Q: What is the target?

A: A PIN domain-containing protein from Algoriphagus, possibly one domain of the full protein. Binding outcomes and structures here all come from computation, not experiment.

Q: The target sequence is: MASSYFLDSDVILDFLLKRLPFNIGAKQIFQLSFNHRVKIFVSSLAITNVHYICTKAVGKEESLLLLEELADLVKILSVGEKEIFSAMKSGFPDFEDAIQHFTALQDSQIEGIITRNTADFRKSKLPIYSPESFLALFK

The starting binder, a nanobody, is: DVQLQESGGGLVQAGGSLRLSCAASGSLDDFVMVGWWRQAPGKEREFVARISITGSIKLADSVKGRFTISIDSAENTLALQMNRLKPEDTAVYYCFAYDGTSYWGQGTQVTVSS

In silico complex, binder last:
Amino acid sequence: MASSYFLDSDVILDFLLKRLPFNIGAKQIFQLSFNHRVKIFVSSLAITNVHYICTKAVGKEESLLLLEELADLVKILSVGEKEIFSAMKSGFPDFEDAIQHFTALQDSQIEGIITRNTADFRKSKLPIYSPESFLALFK
Amino acid sequence: DVQLQESGGGLVQAGGSLRLSCAASGSLDDFVMVGWWRQAPGKEREFVARISITGSIKLADSVKGRFTISIDSAENTLALQMNRLKPEDTAVYYCFAYDGTSYWGQGTQVTVSS
Repeated sequence: MASSYFLDSDVILDFLLKRLPFNIGAKQIFQLSFNHRVKIFVSSLAITNVHYICTKAVGKEESLLLLEELADLVKILSVGEKEIFSAMKSGFPDFEDAIQHFTALQDSQIEGIITRNTADFRKSKLPIYSPESFLALFK
Repeated sequence: DVQLQESGGGLVQAGGSLRLSCAASGSLDDFVMVGWWRQAPGKEREFVARISITGSIKLADSVKGRFTISIDSAENTLALQMNRLKPEDTAVYYCFAYDGTSYWGQGTQVTVSS
């Protein structure tokens, strides 16, 4: 069984927009998913944010092709009322990161969250990995 | 600045085959996505096929089973093998690459006679 991890939107953008130097680790994470070594989960909120940012960078049609690429590599978890209310009460420094955290908790198989902003997830009950520390698990 | 150069277009009879190639000035393995789009006269440019940086392949429904897309890493070329060509495949075919910036080739004409 491939292990399951939740991925923050910034890592998605590092990959899709080739944001140097962070794109290298992001590519390796998505290669693990493509090779069925890991299951990657993202939130529906992350998808809308990624669409918005990619559209500004490359235009609407190309952005949708990038989202189709992403959809082949990830499973999408819905953000609902429960996640929003939990985030509002959470005390996380960043509201969006709180939503990501509570969305990741929907599936008990998710073993951790991958993010460049590990400090923003310091209140998380799940293990938090940078892309670098995550990739070290597969060495 | 990335340069893309297509080759292999031409005239072919329906049912025939044609192989398009695209040479890139940068390593094709470093792009987030590379692929082929086409534009028939009087129509909007449409997606044909692409390969992502992770090796994931997508083909338009209209060409599935007939076209194959591949990268030759040794030659650093993107190829489109087109089999069982139809008059509806007549178009200018454009090589496309994306690495944070979008790059387009000049296009190569494919004409399929009935």

Numbering each chain sequentially, where is the site?

A: Mostly on the target's helices. Hydrophobic residues such as Phe15, Phe30, Phe34, Leu65, Leu66 and Leu73 lie near acidic Glu62, Glu68, Glu69 and Asp72, with Lys18 in a loop. The starting nanobody has no reliably predicted pose.

Q: Compare the Asp99→Phe mutant, in the binder's CDR3, with the start. Which is predicted to bind more tightly?

A: The start, which stays. This replacement trades a negative charge for an aromatic ring, but neither design docks convincingly, so contacts cannot explain the decline.

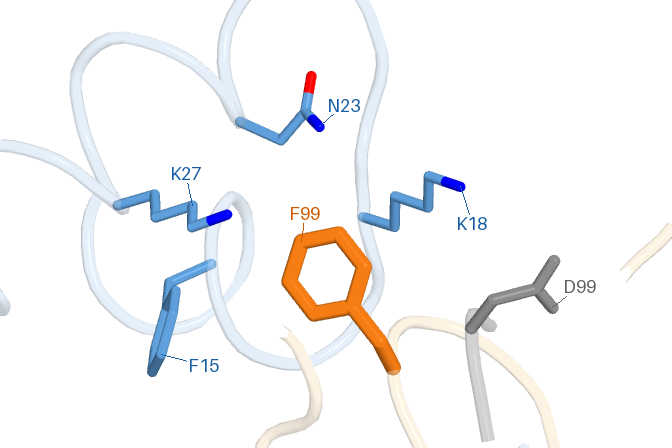
Asp99→Phe near target Phe15, Lys18, Asn23 and Lys27, with the old side chain gray, the new one orange and target residues blue. Only one of the repeated predictions is pictured each time, with dashes for its possible hydrogen bonds; only those that persist from model to model count as bonds in the text.

Q: Is Lys58→Tyr, in CDR2, positive, negative or null for predicted affinity?

A: Null, most likely, so lysine stays. The tyrosine hydrogen-bonds to target Asp72, but the start's uncertain pose offers no contacts to compare.

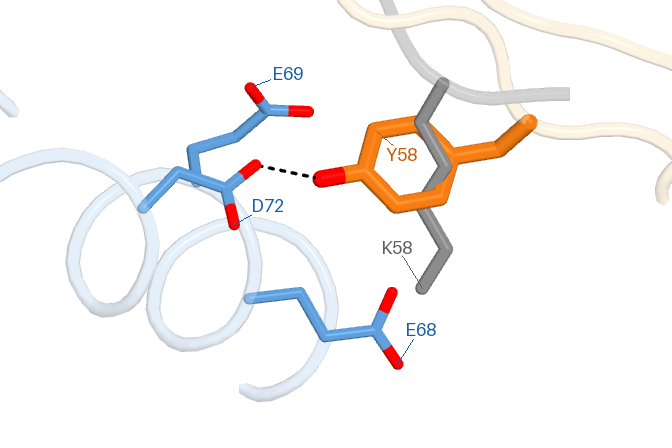
Lys58→Tyr with target Glu68, Glu69 and Asp72.

Q: How does Ser56→Thr, in CDR2, affect the bound state?

A: It is predicted to stabilise it, making this the best design so far. A pose emerges in which Thr56 grazes target Phe34, Glu69 and Asp72. Threonine keeps the hydroxyl and adds a methyl branch, which may steady the loop, though such light contacts explain little.

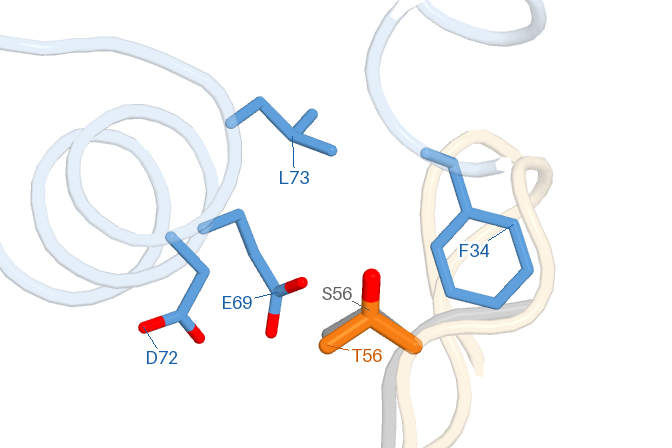
Ser56→Thr with target Phe34, Glu69, Asp72 and Leu73.

Q: Is Leu28→Ile, in CDR1, an improvement or a regression?

A: Neither; predicted binding is on par, and leucine stays. Neither isomer touches the target consistently. Elsewhere, binder Thr54 gains packing on target Leu73, and binder Asp99 a salt bridge to target Lys18. Binder Asp30 loses its backbone hydrogen bond to that lysine, and binder Ser102 its packing on target Glu62.

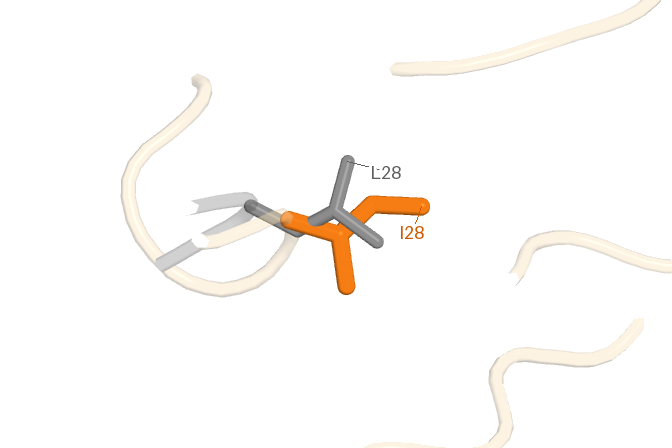
Leu28→Ile, with no target residue near enough to draw.

Q: Could Lys58→Arg, in CDR2, boost affinity?

A: No, predicted binding stays level, so lysine remains. In the best design so far, Lys58 forms a salt bridge with target Asp72. Arginine's broader charged group pairs with target Glu68, Glu69 and Asp72 and packs on Glu68, while the distant shifts seen with Leu28→Ile recur. Extra salt bridges may barely repay the cost of displacing water.

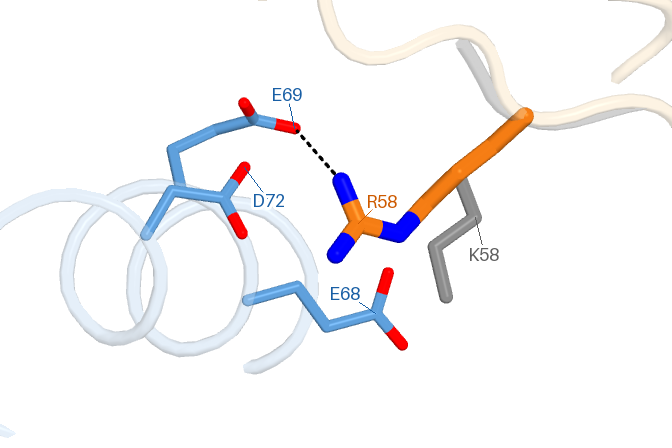
Lys58→Arg with target Glu68, Glu69 and Asp72, the old binder laid onto the new pose.

Q: Is binding preserved with Arg50→Asn, in CDR2?

A: No, it is predicted to weaken, so arginine stays. Arg50 forms salt bridges with target Glu68 and Glu69 and packs against the latter. With short, neutral asparagine, the pose becomes unreliable, suggesting that arginine's reach and charge help position the nanobody.

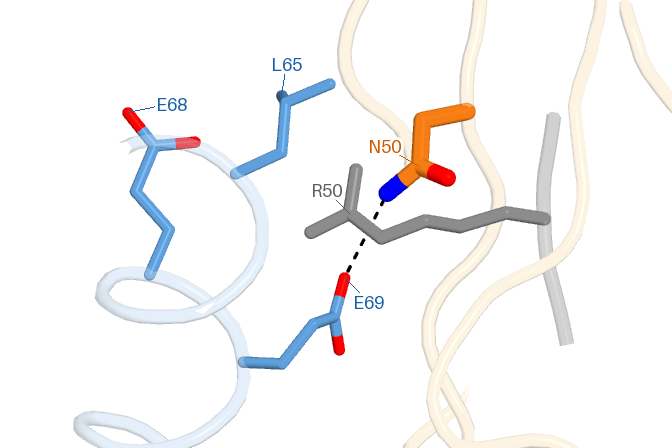
Arg50→Asn with target Leu65, Glu68 and Glu69.

Q: Which is expected to bind more tightly, the Ile53→Ser mutant in CDR2 or the best design so far?

A: The mutant, by a large margin, and it takes over. Ile53 rests against target Phe15 and Lys27, whereas Ser53 makes a backbone hydrogen bond to target Gln31. Binder Val32, Arg50 and Thr54 gain packing on target Phe15, Leu65 and Leu73, respectively. Binder Met33 leaves target Leu66, and Thr54 leaves target Phe34. The smaller side chain may let its neighbours settle more snugly.

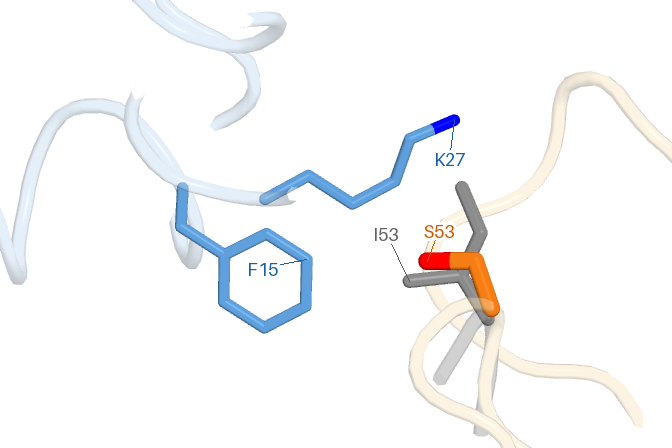
Ile53→Ser with target Phe15 and Lys27.

Q: How would you rate Thr54→Val, in CDR2, for predicted affinity?

A: Positive, most likely, and it is carried forward. Thr54 sits against target Phe15, Phe30 and Leu73 and hydrogen-bonds to Glu69. Valine keeps that packing and adds target Gln31, although the Glu69 bond and binder Ser53's bond to Gln31 disappear. Swapping a hydroxyl for a methyl within the same shape plausibly suits this hydrophobic patch.

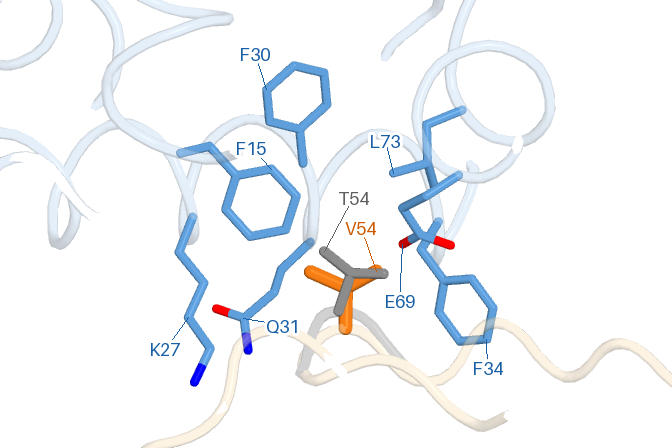
Thr54→Val with target Phe15, Lys27, Phe30, Gln31, Phe34, Glu69 and Leu73.

Q: What does Tyr98→Asp, in CDR3, do to the bound state?

A: It is predicted to destabilise it severely, so tyrosine stays. Tyr98 packs against target Val58 and Leu66 and hydrogen-bonds to the backbone of target Leu16. With aspartate, no dependable pose remains. A short, charged side chain probably cannot replace a ring that covers hydrophobic surface while reaching a polar partner.

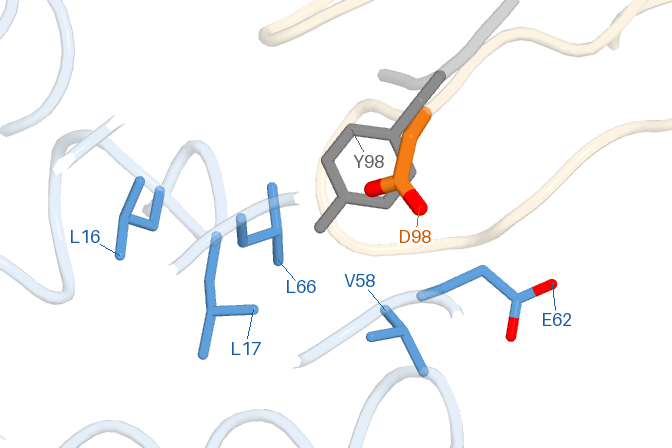
Tyr98→Asp with target Leu16, Leu17, Val58, Glu62 and Leu66.

Q: Does Ser102→Asn, in CDR3, improve on the best design so far or fall behind?

A: It falls behind in predicted binding and is dropped. Both residues hydrogen-bond to and pack against target Glu62. However, binder Met33 and Arg50 lose contact with target Leu65, and binder Ser52 stops packing on target Glu69. The larger side chain may nudge the nanobody out of position.

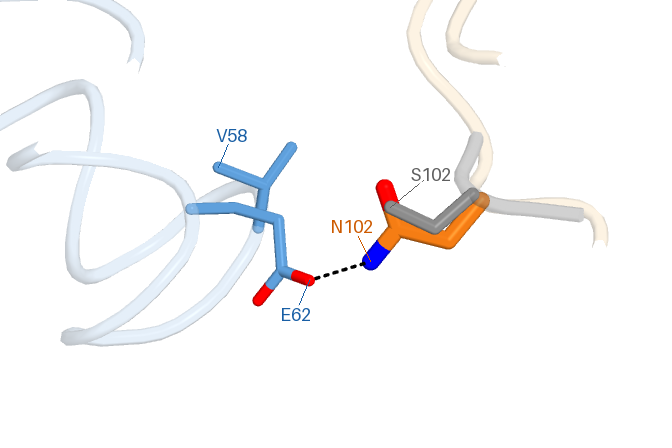
Ser102→Asn with target Val58 and Glu62.

Q: Could Phe96→Val, in CDR3, strengthen binding?

A: No, it is expected to reduce it, so phenylalanine stays. Phe96 lies against target Leu65, while valine, probably too short, makes no lasting contact. Binder Met33 slides from target Leu65 to Leu66, binder Thr56 shifts its packing from target Asp72 to Phe34, and binder Ser52 loses packing on target Glu69. A new hydrogen bond from binder Arg50 to the Leu65 backbone apparently does not compensate.

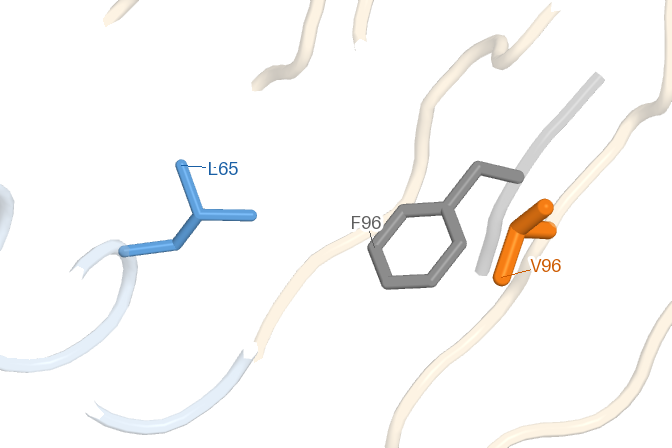
Phe96→Val with target Leu65.

Q: Does binding hold up with Ser102→Tyr, in CDR3?

A: No, predicted binding falls, and serine remains. Tyrosine packs on target Val58 and Glu62 but lacks serine's hydrogen bond to Glu62. Binder Trp37 and Arg45 gain packing and a salt bridge, respectively, with target Glu61, and binder Met33 gains target Leu66. Yet binder Val32 leaves target Phe15, and Met33 and Arg50 again leave target Leu65. As with asparagine, extra bulk seems to shift the interface.

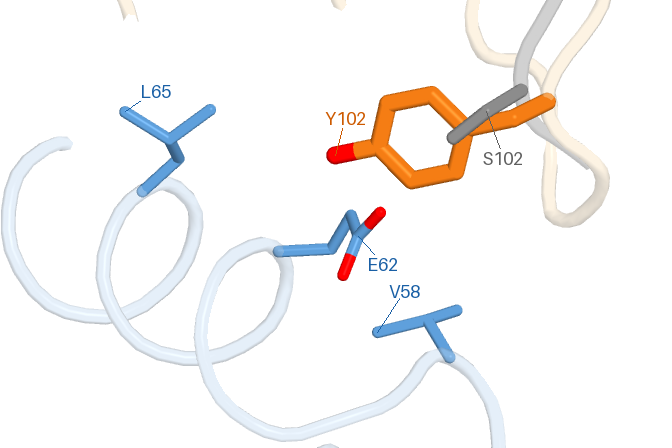
Ser102→Tyr with target Val58, Glu62 and Leu65.

Q: Compare Thr56→Val, in CDR2, with the best design so far. Which is predicted to bind more tightly?

A: Neither; they look equivalent, and threonine stays. Both pack on target Glu69 and Asp72. Valine gives up the hydrogen bond to Glu69 but adds target Phe34 and Leu73, while binder Ser52 loses its packing on Glu69. Since threonine outdoes serine and valine matches threonine, the branched shape may matter more than the hydroxyl.

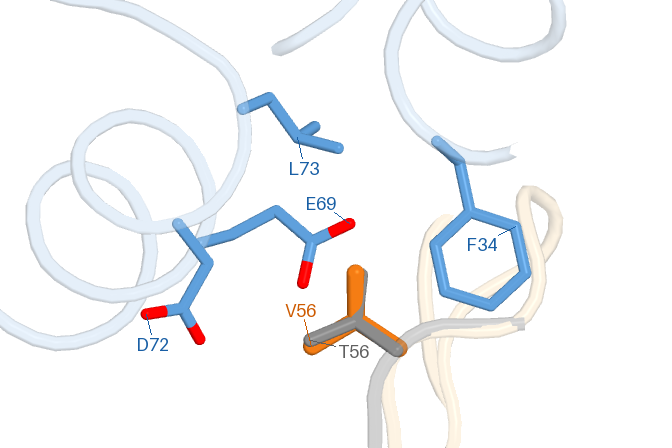
Thr56→Val with target Phe34, Glu69, Asp72 and Leu73.

Q: Is Met33→Leu, in CDR1, positive, negative or null?

A: Most likely null for predicted affinity, so methionine stays. Both side chains rest against target Leu65 and Glu69, suggesting that either medium-sized hydrophobic residue fills this space.

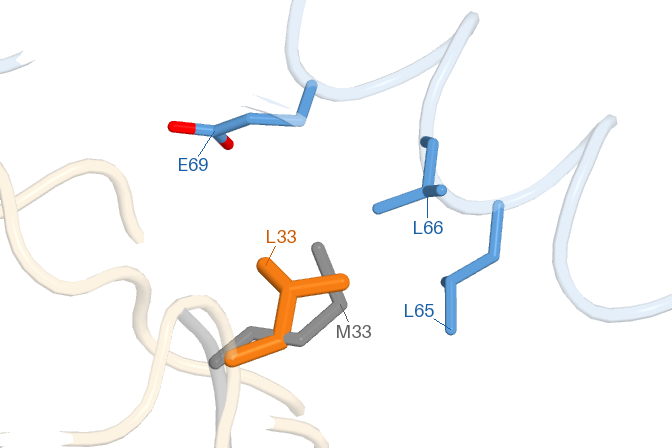
Met33→Leu with target Leu65, Leu66 and Glu69.

Q: What is the impact of Asp29→Thr, in CDR1, on the bound state?

A: It looks essentially unaltered in the prediction, and aspartate stays. Either residue only brushes target Lys27, so the negative charge apparently contributes little from this peripheral position.

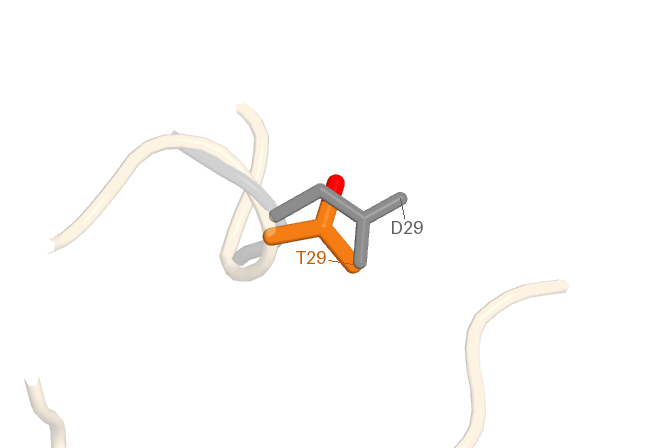
Asp29→Thr, with no target residue close enough to show.

Q: Is Arg50→Glu, in CDR2, an improvement or a regression?

A: A large predicted regression, so arginine stays. Arg50 packs on target Leu65 and forms a salt bridge with Glu68. Glutamate loses both and puts a negative charge near target Glu69. Binder Lys58 gains packing on Glu68, but binder Val32 and Ser52 lose theirs on target Phe15 and Glu69. Alongside the asparagine result, this suggests that removing the arginine is costly and repulsion adds to the cost.

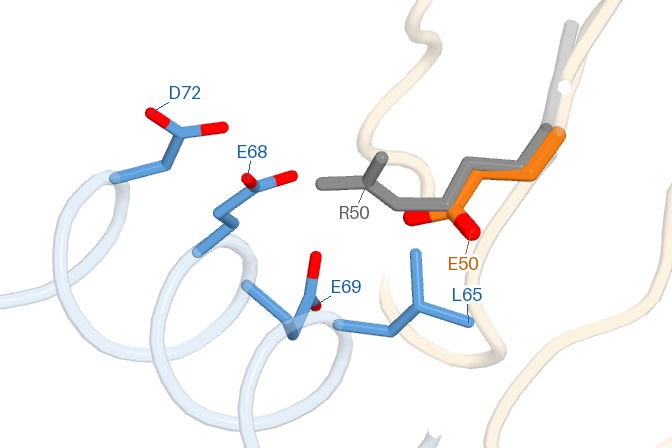
Arg50→Glu with target Leu65, Glu68, Glu69 and Asp72.

Q: Which design is best overall?

A: The one carrying Ser56→Thr, Ile53→Ser and Thr54→Val, all in CDR2. It has a confidently modelled interface and is predicted to bind far better than the start.

Its sequence is: DVQLQESGGGLVQAGGSLRLSCAASGSLDDFVMVGWWRQAPGKEREFVARISSVGTIKLADSVKGRFTISIDSAENTLALQMNRLKPEDTAVYYCFAYDGTSYWGQGTQVTVSS

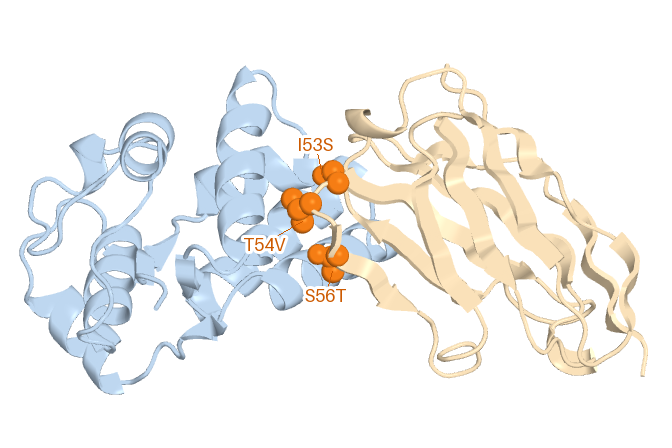
The whole final complex, with the target pale blue, the binder pale orange and side chains that differ from the start as orange spheres.

Q: What does this target want from a binder?

A: The predictions favor hydrophobic packing flanked by positive charge. In the binder's CDR2, they favor small serine at 53, valine at 54 against target Phe15, Phe30 and Leu73, and branched threonine or valine at 56. Binder Arg50 meets the acidic helix at target Glu68, supported by binder Ser52 at Glu69 and Lys58 at Asp72, though position 58 tolerates change.

In CDR3, they favor Tyr98 against target Val58, Leu66 and the Leu16 backbone, Phe96 against target Leu65, and compact Ser102 at target Glu62. Binder Trp37 and either methionine or leucine at 33 also cover Leu65, while binder Asp30 and Val32 meet target Lys18, with Val32 also on Phe15.

The predictions argue against asparagine or especially glutamate at binder position 50, against shrinking the aromatics at 96 and 98, and against extra bulk at 53 or 102. More contacts alone do not ensure better predicted binding, particularly when they come at the expense of packing on target Leu65 and Phe15.